The surface covered by this minibinder was a mostly helical patch of a rhodanese-like domain-containing protein from Roseobacteraceae, where leucine, valine and phenylalanine side chains lay beside a group of arginines and a lysine. The 76-residue binder met it chiefly through its third helix, with some help from its first.

Target sequence: MSPTEAHQAAQTGDILLVDIRRPDEWQKTGVPLHALTLDLRMQEFVSELQEARASHNQPIAVICARGVRSAKLSRQLEKAGIGPIFDVSEGMLGSRLGPGWLGHGLPVRKVQ

Starting binder: EEEEEEEEEEFLIEMIESLMAQGRENKEKYLEGLKALSIISKKFKSKELYLALLNARIGMIALEDEEEEKEEEENQ

Nothing was measured at the bench: every structure and outcome described here came from computational prediction. Each variant was made from the best design so far, the incumbent, and compared with it.

Changing binder aspartate 65 to phenylalanine made predicted binding stronger. The aspartate, on the third helix, had formed salt bridges with target Arg22 and Arg69. The ring gave these up but still lay against Arg69 and also reached target Val68, suggesting that covering nonpolar surface was worth more here than pairing charges. This variant became the incumbent.

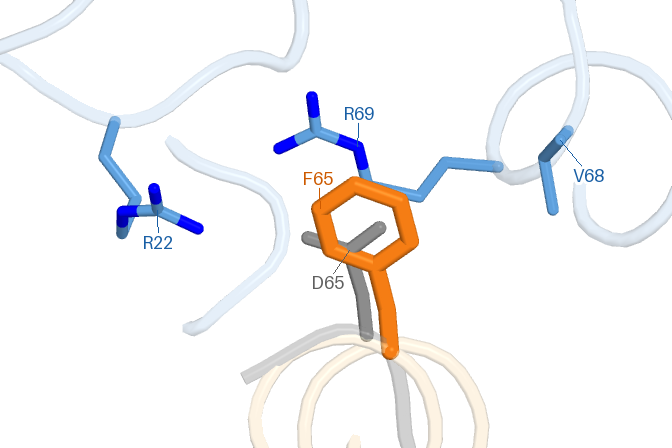
Aspartate 65 to phenylalanine, with the old side chain in gray, the new one in orange and target Arg22, Val68 and Arg69 in blue. Each close-up shows one of several predicted models, with close polar atoms joined by dashes; the text counts only contacts that most of the models share.

Two third-helix substitutions, asparagine 55 to glutamine and arginine 57 to histidine, together left computed binding about the same. Glutamine kept a hydrogen bond to the target backbone at Val46 and exchanged the one at Phe45 for one at Gln43. Histidine rested on target Gln76, as arginine had. Similar contacts seemed to serve equally well, and the incumbent stayed.

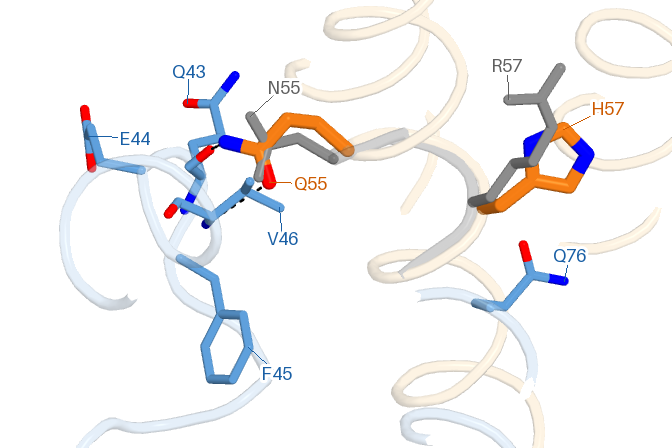
Asparagine 55 to glutamine and arginine 57 to histidine, with target Gln43, Phe45, Val46 and Gln76.

On the binder's first helix, methionine 20 to isoleucine was predicted to be tolerated, with no clear gain or loss. Both hydrophobic side chains leaned on target Gln43, although binder Ala62 lost touch with target Arg41 in the variant. The substitution was not kept.

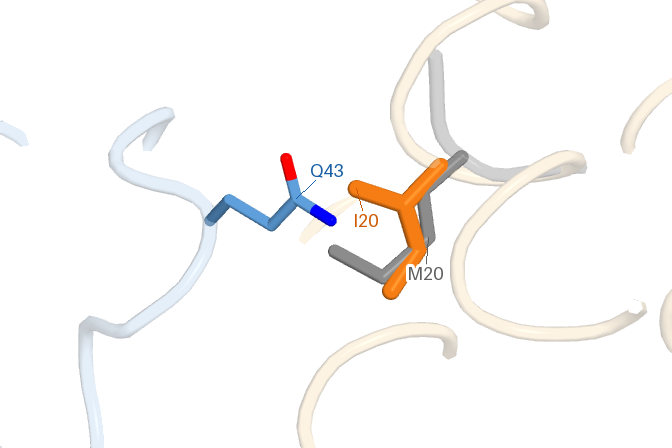
Methionine 20 to isoleucine, beside target Gln43.

Computed binding went down on changing binder arginine 57 to serine. Arginine had lain against target Gln76, which the short serine hardly reached. Since histidine had preserved that contact in a tolerated variant, reach probably mattered more than charge. Arg57 was retained.

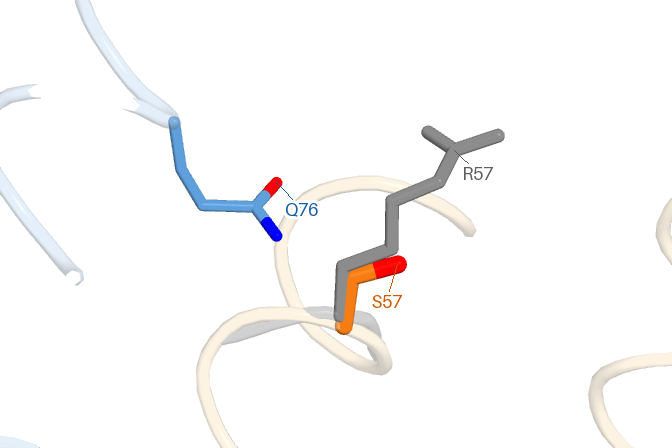
Arginine 57 to serine, beside target Gln76.

Leucine 54 to tyrosine, on the third helix, came out far behind in the prediction. Leucine had nestled among target Val46, Gln76 and Ala80. The tyrosine could not be placed reliably, so its contacts offered no explanation, though the ring may have been too large for the space.

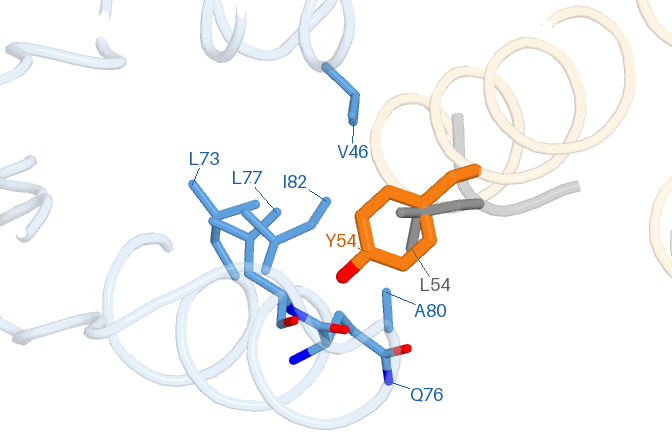
Leucine 54 to tyrosine, with target Val46, Leu73, Gln76, Leu77, Ala80 and Ile82.

At the same position, leucine 54 to isoleucine was predicted to diminish binding. Of leucine's target partners, isoleucine kept only Ala80, and binder Phe65 also slipped off target Val68. Isoleucine is the same size as leucine but branches closer to the backbone, so the site appeared sensitive to shape. Leu54 stayed.

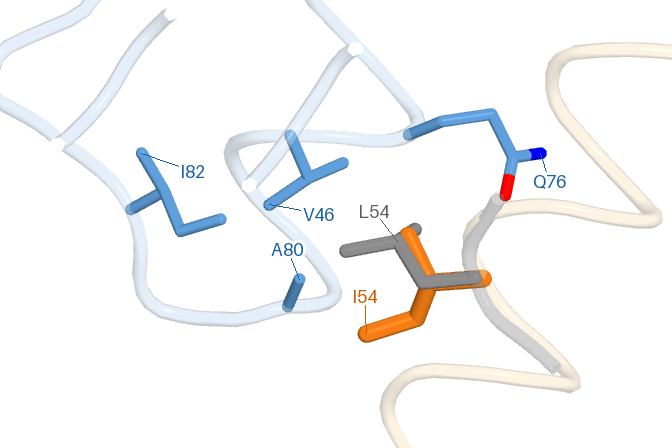
Leucine 54 to isoleucine, with target Val46, Gln76, Ala80 and Ile82.

Glutamate 17 to lysine on the first helix, combined with leucine 51 to glutamate on the third, came out ahead in the prediction. Where Glu17 had only grazed target Gln43, lysine settled against it, made a backbone hydrogen bond with it and formed a salt bridge with target Glu44. Glu51 kept leucine's contact with target Val46, despite bringing a like charge near Glu44. Binder Asn55 also gained contacts with Gln43 and Glu44, while binder Ala62 left target Arg41. A closer fit to this target loop may explain the gain, but neither substitution was tested alone. Both were carried forward.

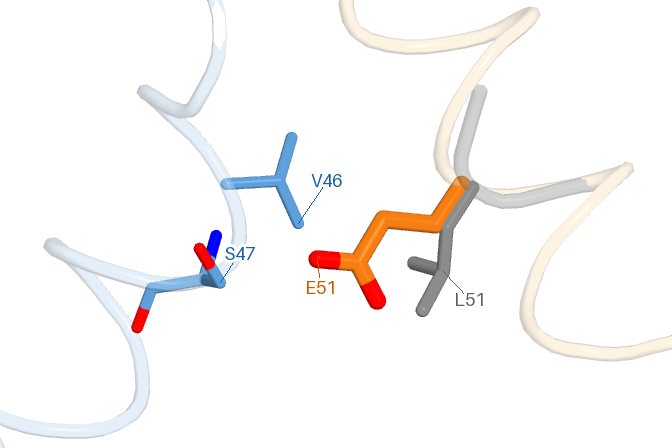
Leucine 51 to glutamate, with target Val46 and Ser47.

Predicted binding was weaker after changing binder glutamate 69 to arginine. This third-helix glutamate had formed a salt bridge with target Arg22, and the substitution put two positive charges side by side instead, a likely source of repulsion. Binder Glu66 also switched its salt bridge from target Arg41 to Arg22. The incumbent held.

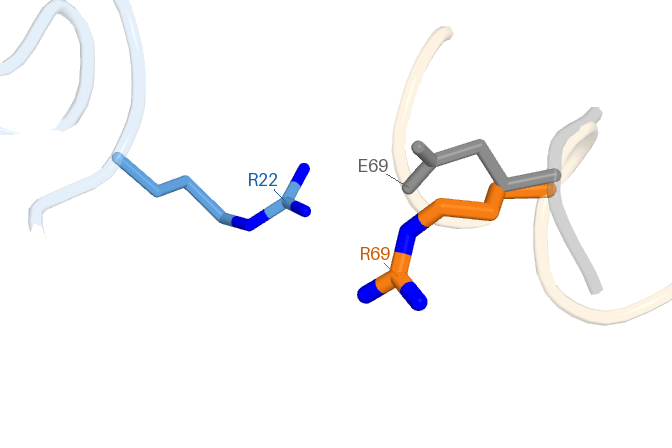
Binder glutamate 69 to arginine, beside target Arg22.

Alanine 62 to aspartate, also on the third helix, was predicted to be severely damaging. The alanine's methyl group had sat against target Leu40. Aspartate lost that contact, touching target Arg41 and pairing with target Arg22, while binder Glu66 lost its bridge to Arg41. The new ion pair presumably could not repay the cost of stripping water from a charge beside a hydrophobic residue. Ala62 remained.

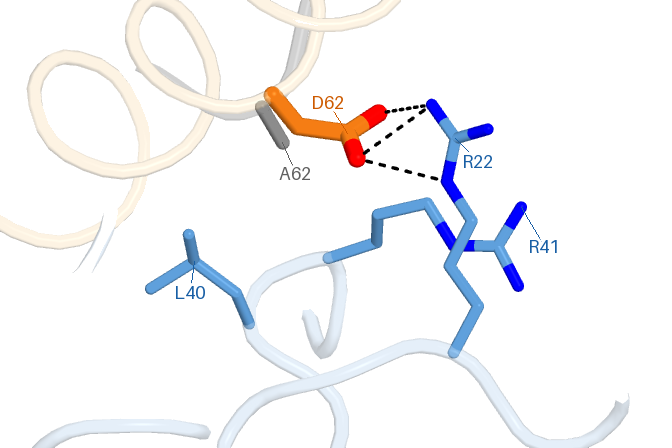
Alanine 62 to aspartate, with target Arg22, Leu40 and Arg41.

With binder tyrosine 50 changed to lysine, computed binding went up. The third-helix tyrosine had touched target Ala80, whereas lysine found no lasting partner, and binder Lys17 lost its backbone hydrogen bond with target Gln43. The contacts did not explain the improvement. Lys50 joined the incumbent.

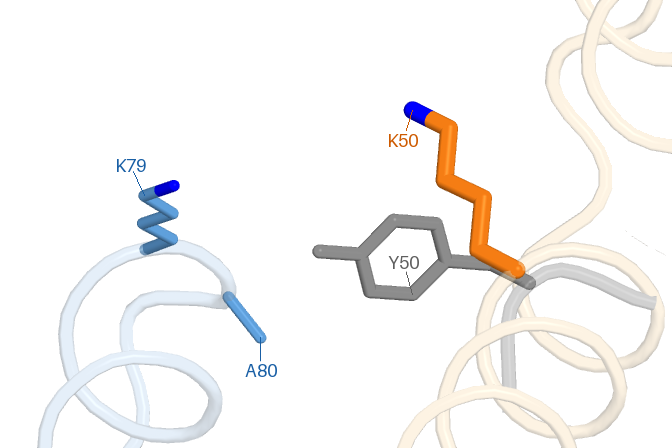
Tyrosine 50 to lysine, with target Lys79 and Ala80.

Returning binder phenylalanine 65 to aspartate made predicted binding much weaker. The salt bridges with target Arg22 and Arg69 reappeared, and binder Lys17 and Ile61 picked up contacts, but the contact with target Val68 vanished. This reinforced the inference that the position needed nonpolar bulk, and Phe65 was kept.

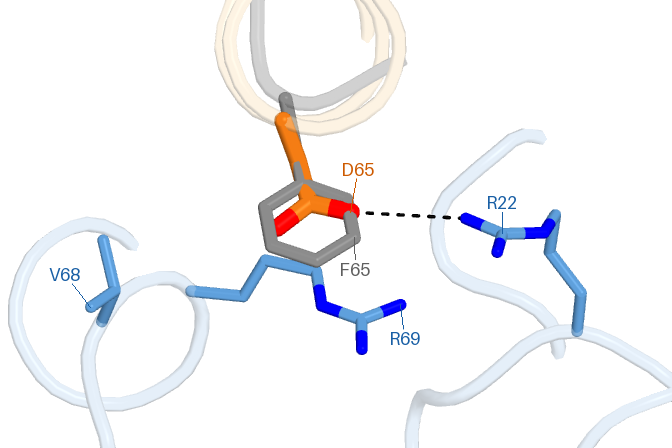
Phenylalanine 65 to aspartate, with target Arg22, Val68 and Arg69.

The variant taking binder glutamate 69 to valine fell behind in the prediction. Valine made no persistent contact, removing both the salt bridge to target Arg22 and a like-charge encounter with target Glu25. As neutral and positive replacements had both lost ground, the bridge itself seemed useful. Glu69 stayed.

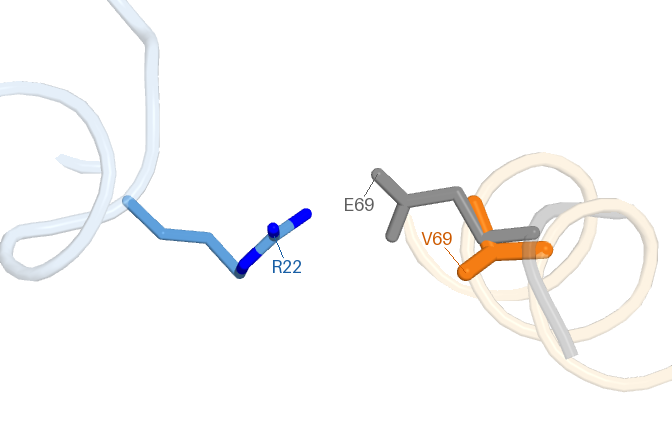
Binder glutamate 69 to valine, beside target Arg22.

Pairing arginine 57 to lysine with alanine 62 to aspartate in the binder sent computed binding sharply down. Lysine scarcely met target Gln76, on which arginine had rested, and aspartate again traded target Leu40 for Arg22 and Arg41. Renewed contacts from binder Lys17 did not rescue the variant. Aspartate alone had already brought a large loss, so any cost of Lys57 was unclear, and neither was kept.

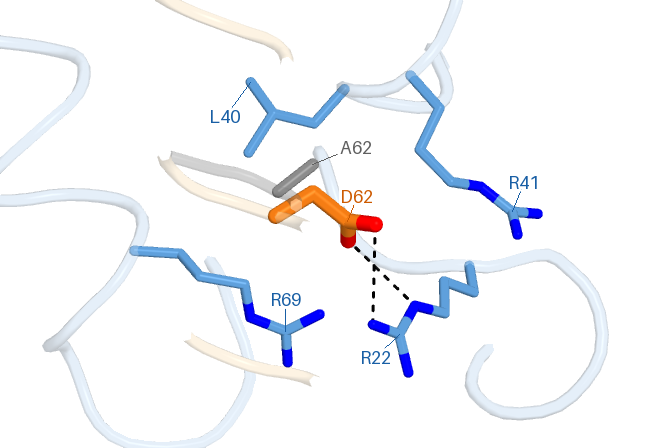
Alanine 62 to aspartate, with target Arg22, Leu40, Arg41 and Arg69.

Binder glutamate 10 to lysine, together with alanine 62 to aspartate, was predicted to diminish binding greatly. Position 10, on the first helix, had no stable target contact with either side chain. Asp62 made the same exchange of partners as before, and binder Leu54 parted from target Gln76. The aspartate was the likelier cause, and the incumbent stood.

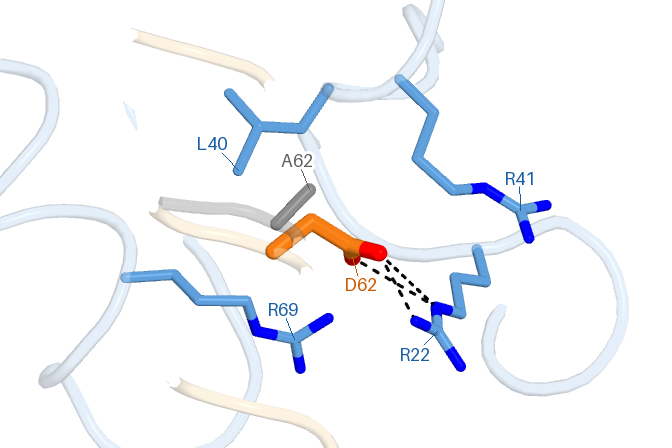
Target Arg22, Leu40, Arg41 and Arg69 around the substitution of alanine 62 to aspartate.

A variant combining glycine 59 to methionine and alanine 62 to aspartate, both on the third helix, came out far behind in the prediction. Methionine reached target Arg41, where glycine had offered no steady contact. However, Asp62 again abandoned target Leu40, and binder Leu54 lost target Gln76. The added packing apparently could not compensate, and the pair was dropped.

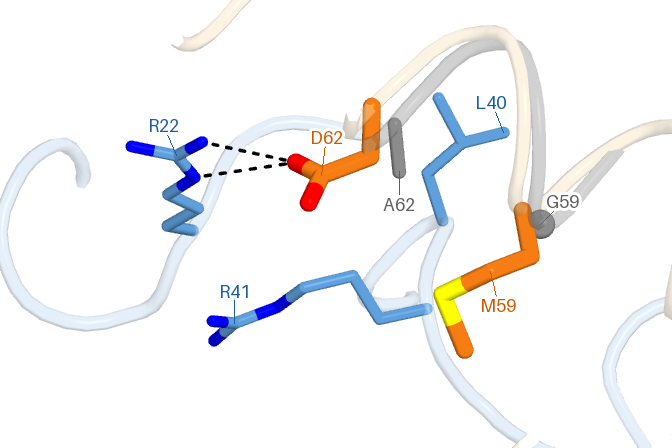
Glycine 59 to methionine and alanine 62 to aspartate, with target Arg22, Leu40 and Arg41.

Changing binder arginine 24 to glutamate alongside alanine 62 to aspartate left predicted binding much weaker. On the first helix, Glu24 turned a like-charge encounter with target Arg41 into a salt bridge. Asp62 this time kept target Leu40 and paired with target Arg22, Arg41 and Arg69. Meanwhile binder Leu54 and Arg57 both lost target Gln76, and binder Glu69 lost its bridge to Arg22. Losing Leu40 therefore could not explain every Asp62 result; burying a larger, charged group and disturbing its neighbors was a more plausible reading. Neither substitution was adopted.

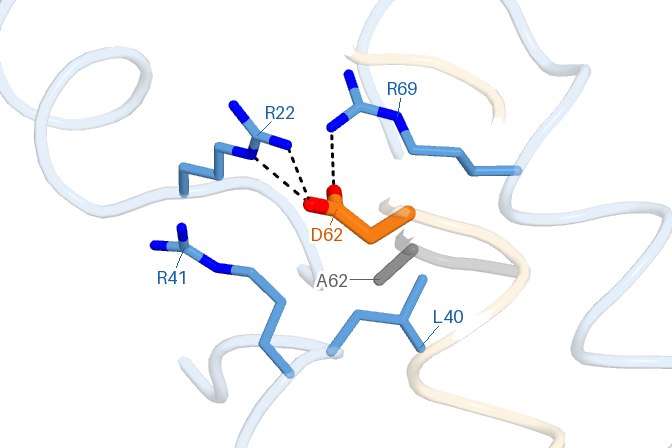
Alanine 62 to aspartate, shown among target Arg22, Leu40, Arg41 and Arg69.

The best design overall carried glutamate 17 to lysine, tyrosine 50 to lysine, leucine 51 to glutamate and aspartate 65 to phenylalanine. It came out far ahead of the starting binder in the prediction, with a confidently modelled interface.

Final binder: EEEEEEEEEEFLIEMIKSLMAQGRENKEKYLEGLKALSIISKKFKSKELKEALLNARIGMIALEFEEEEKEEEENQ

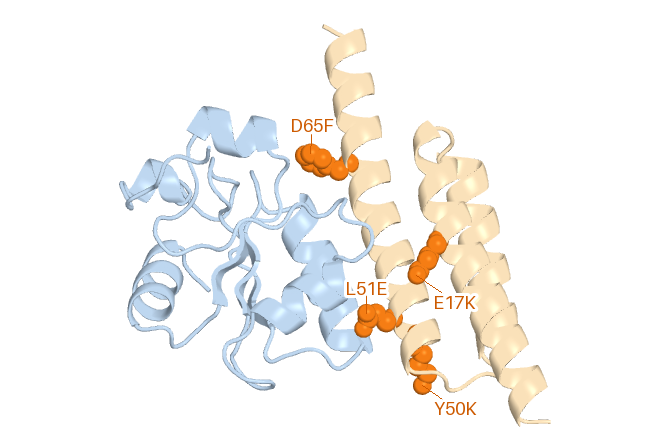
The whole final complex, with the target in pale blue, the binder in pale orange and the side chains that differ from the start as orange spheres.

Against this target, the predictions favored a helix with a closely fitted nonpolar face: leucine at 54 against target Val46, Gln76 and Ala80, a small uncharged alanine at 62 against target Leu40, and an aromatic ring at 65 across target Val68 and Arg69. Binder Ile58 and Ile61 completed that face around target Leu40, though neither was varied.

Around this core, the favored design had an amide at 55 to hydrogen bond with the target backbone, a side chain at 57 long enough to reach target Gln76, and an acid at 69 facing target Arg22. Binder Glu64 and Glu66 added salt bridges, never tested directly, to target Lys72 and Arg41. Lysine at 50 and the pairing of Lys17 with Glu51 were also preferred, for less certain reasons, since neither lysine held a steady target contact in the final model.

The predictions disfavored tyrosine or isoleucine at 54, a short side chain at 57, loss of the acid at 69 and, strongly, aspartate at 62 or 65. Although the target's arginines offered salt bridges to both of those positions, computed binding was better with nonpolar side chains there and the acids placed around them.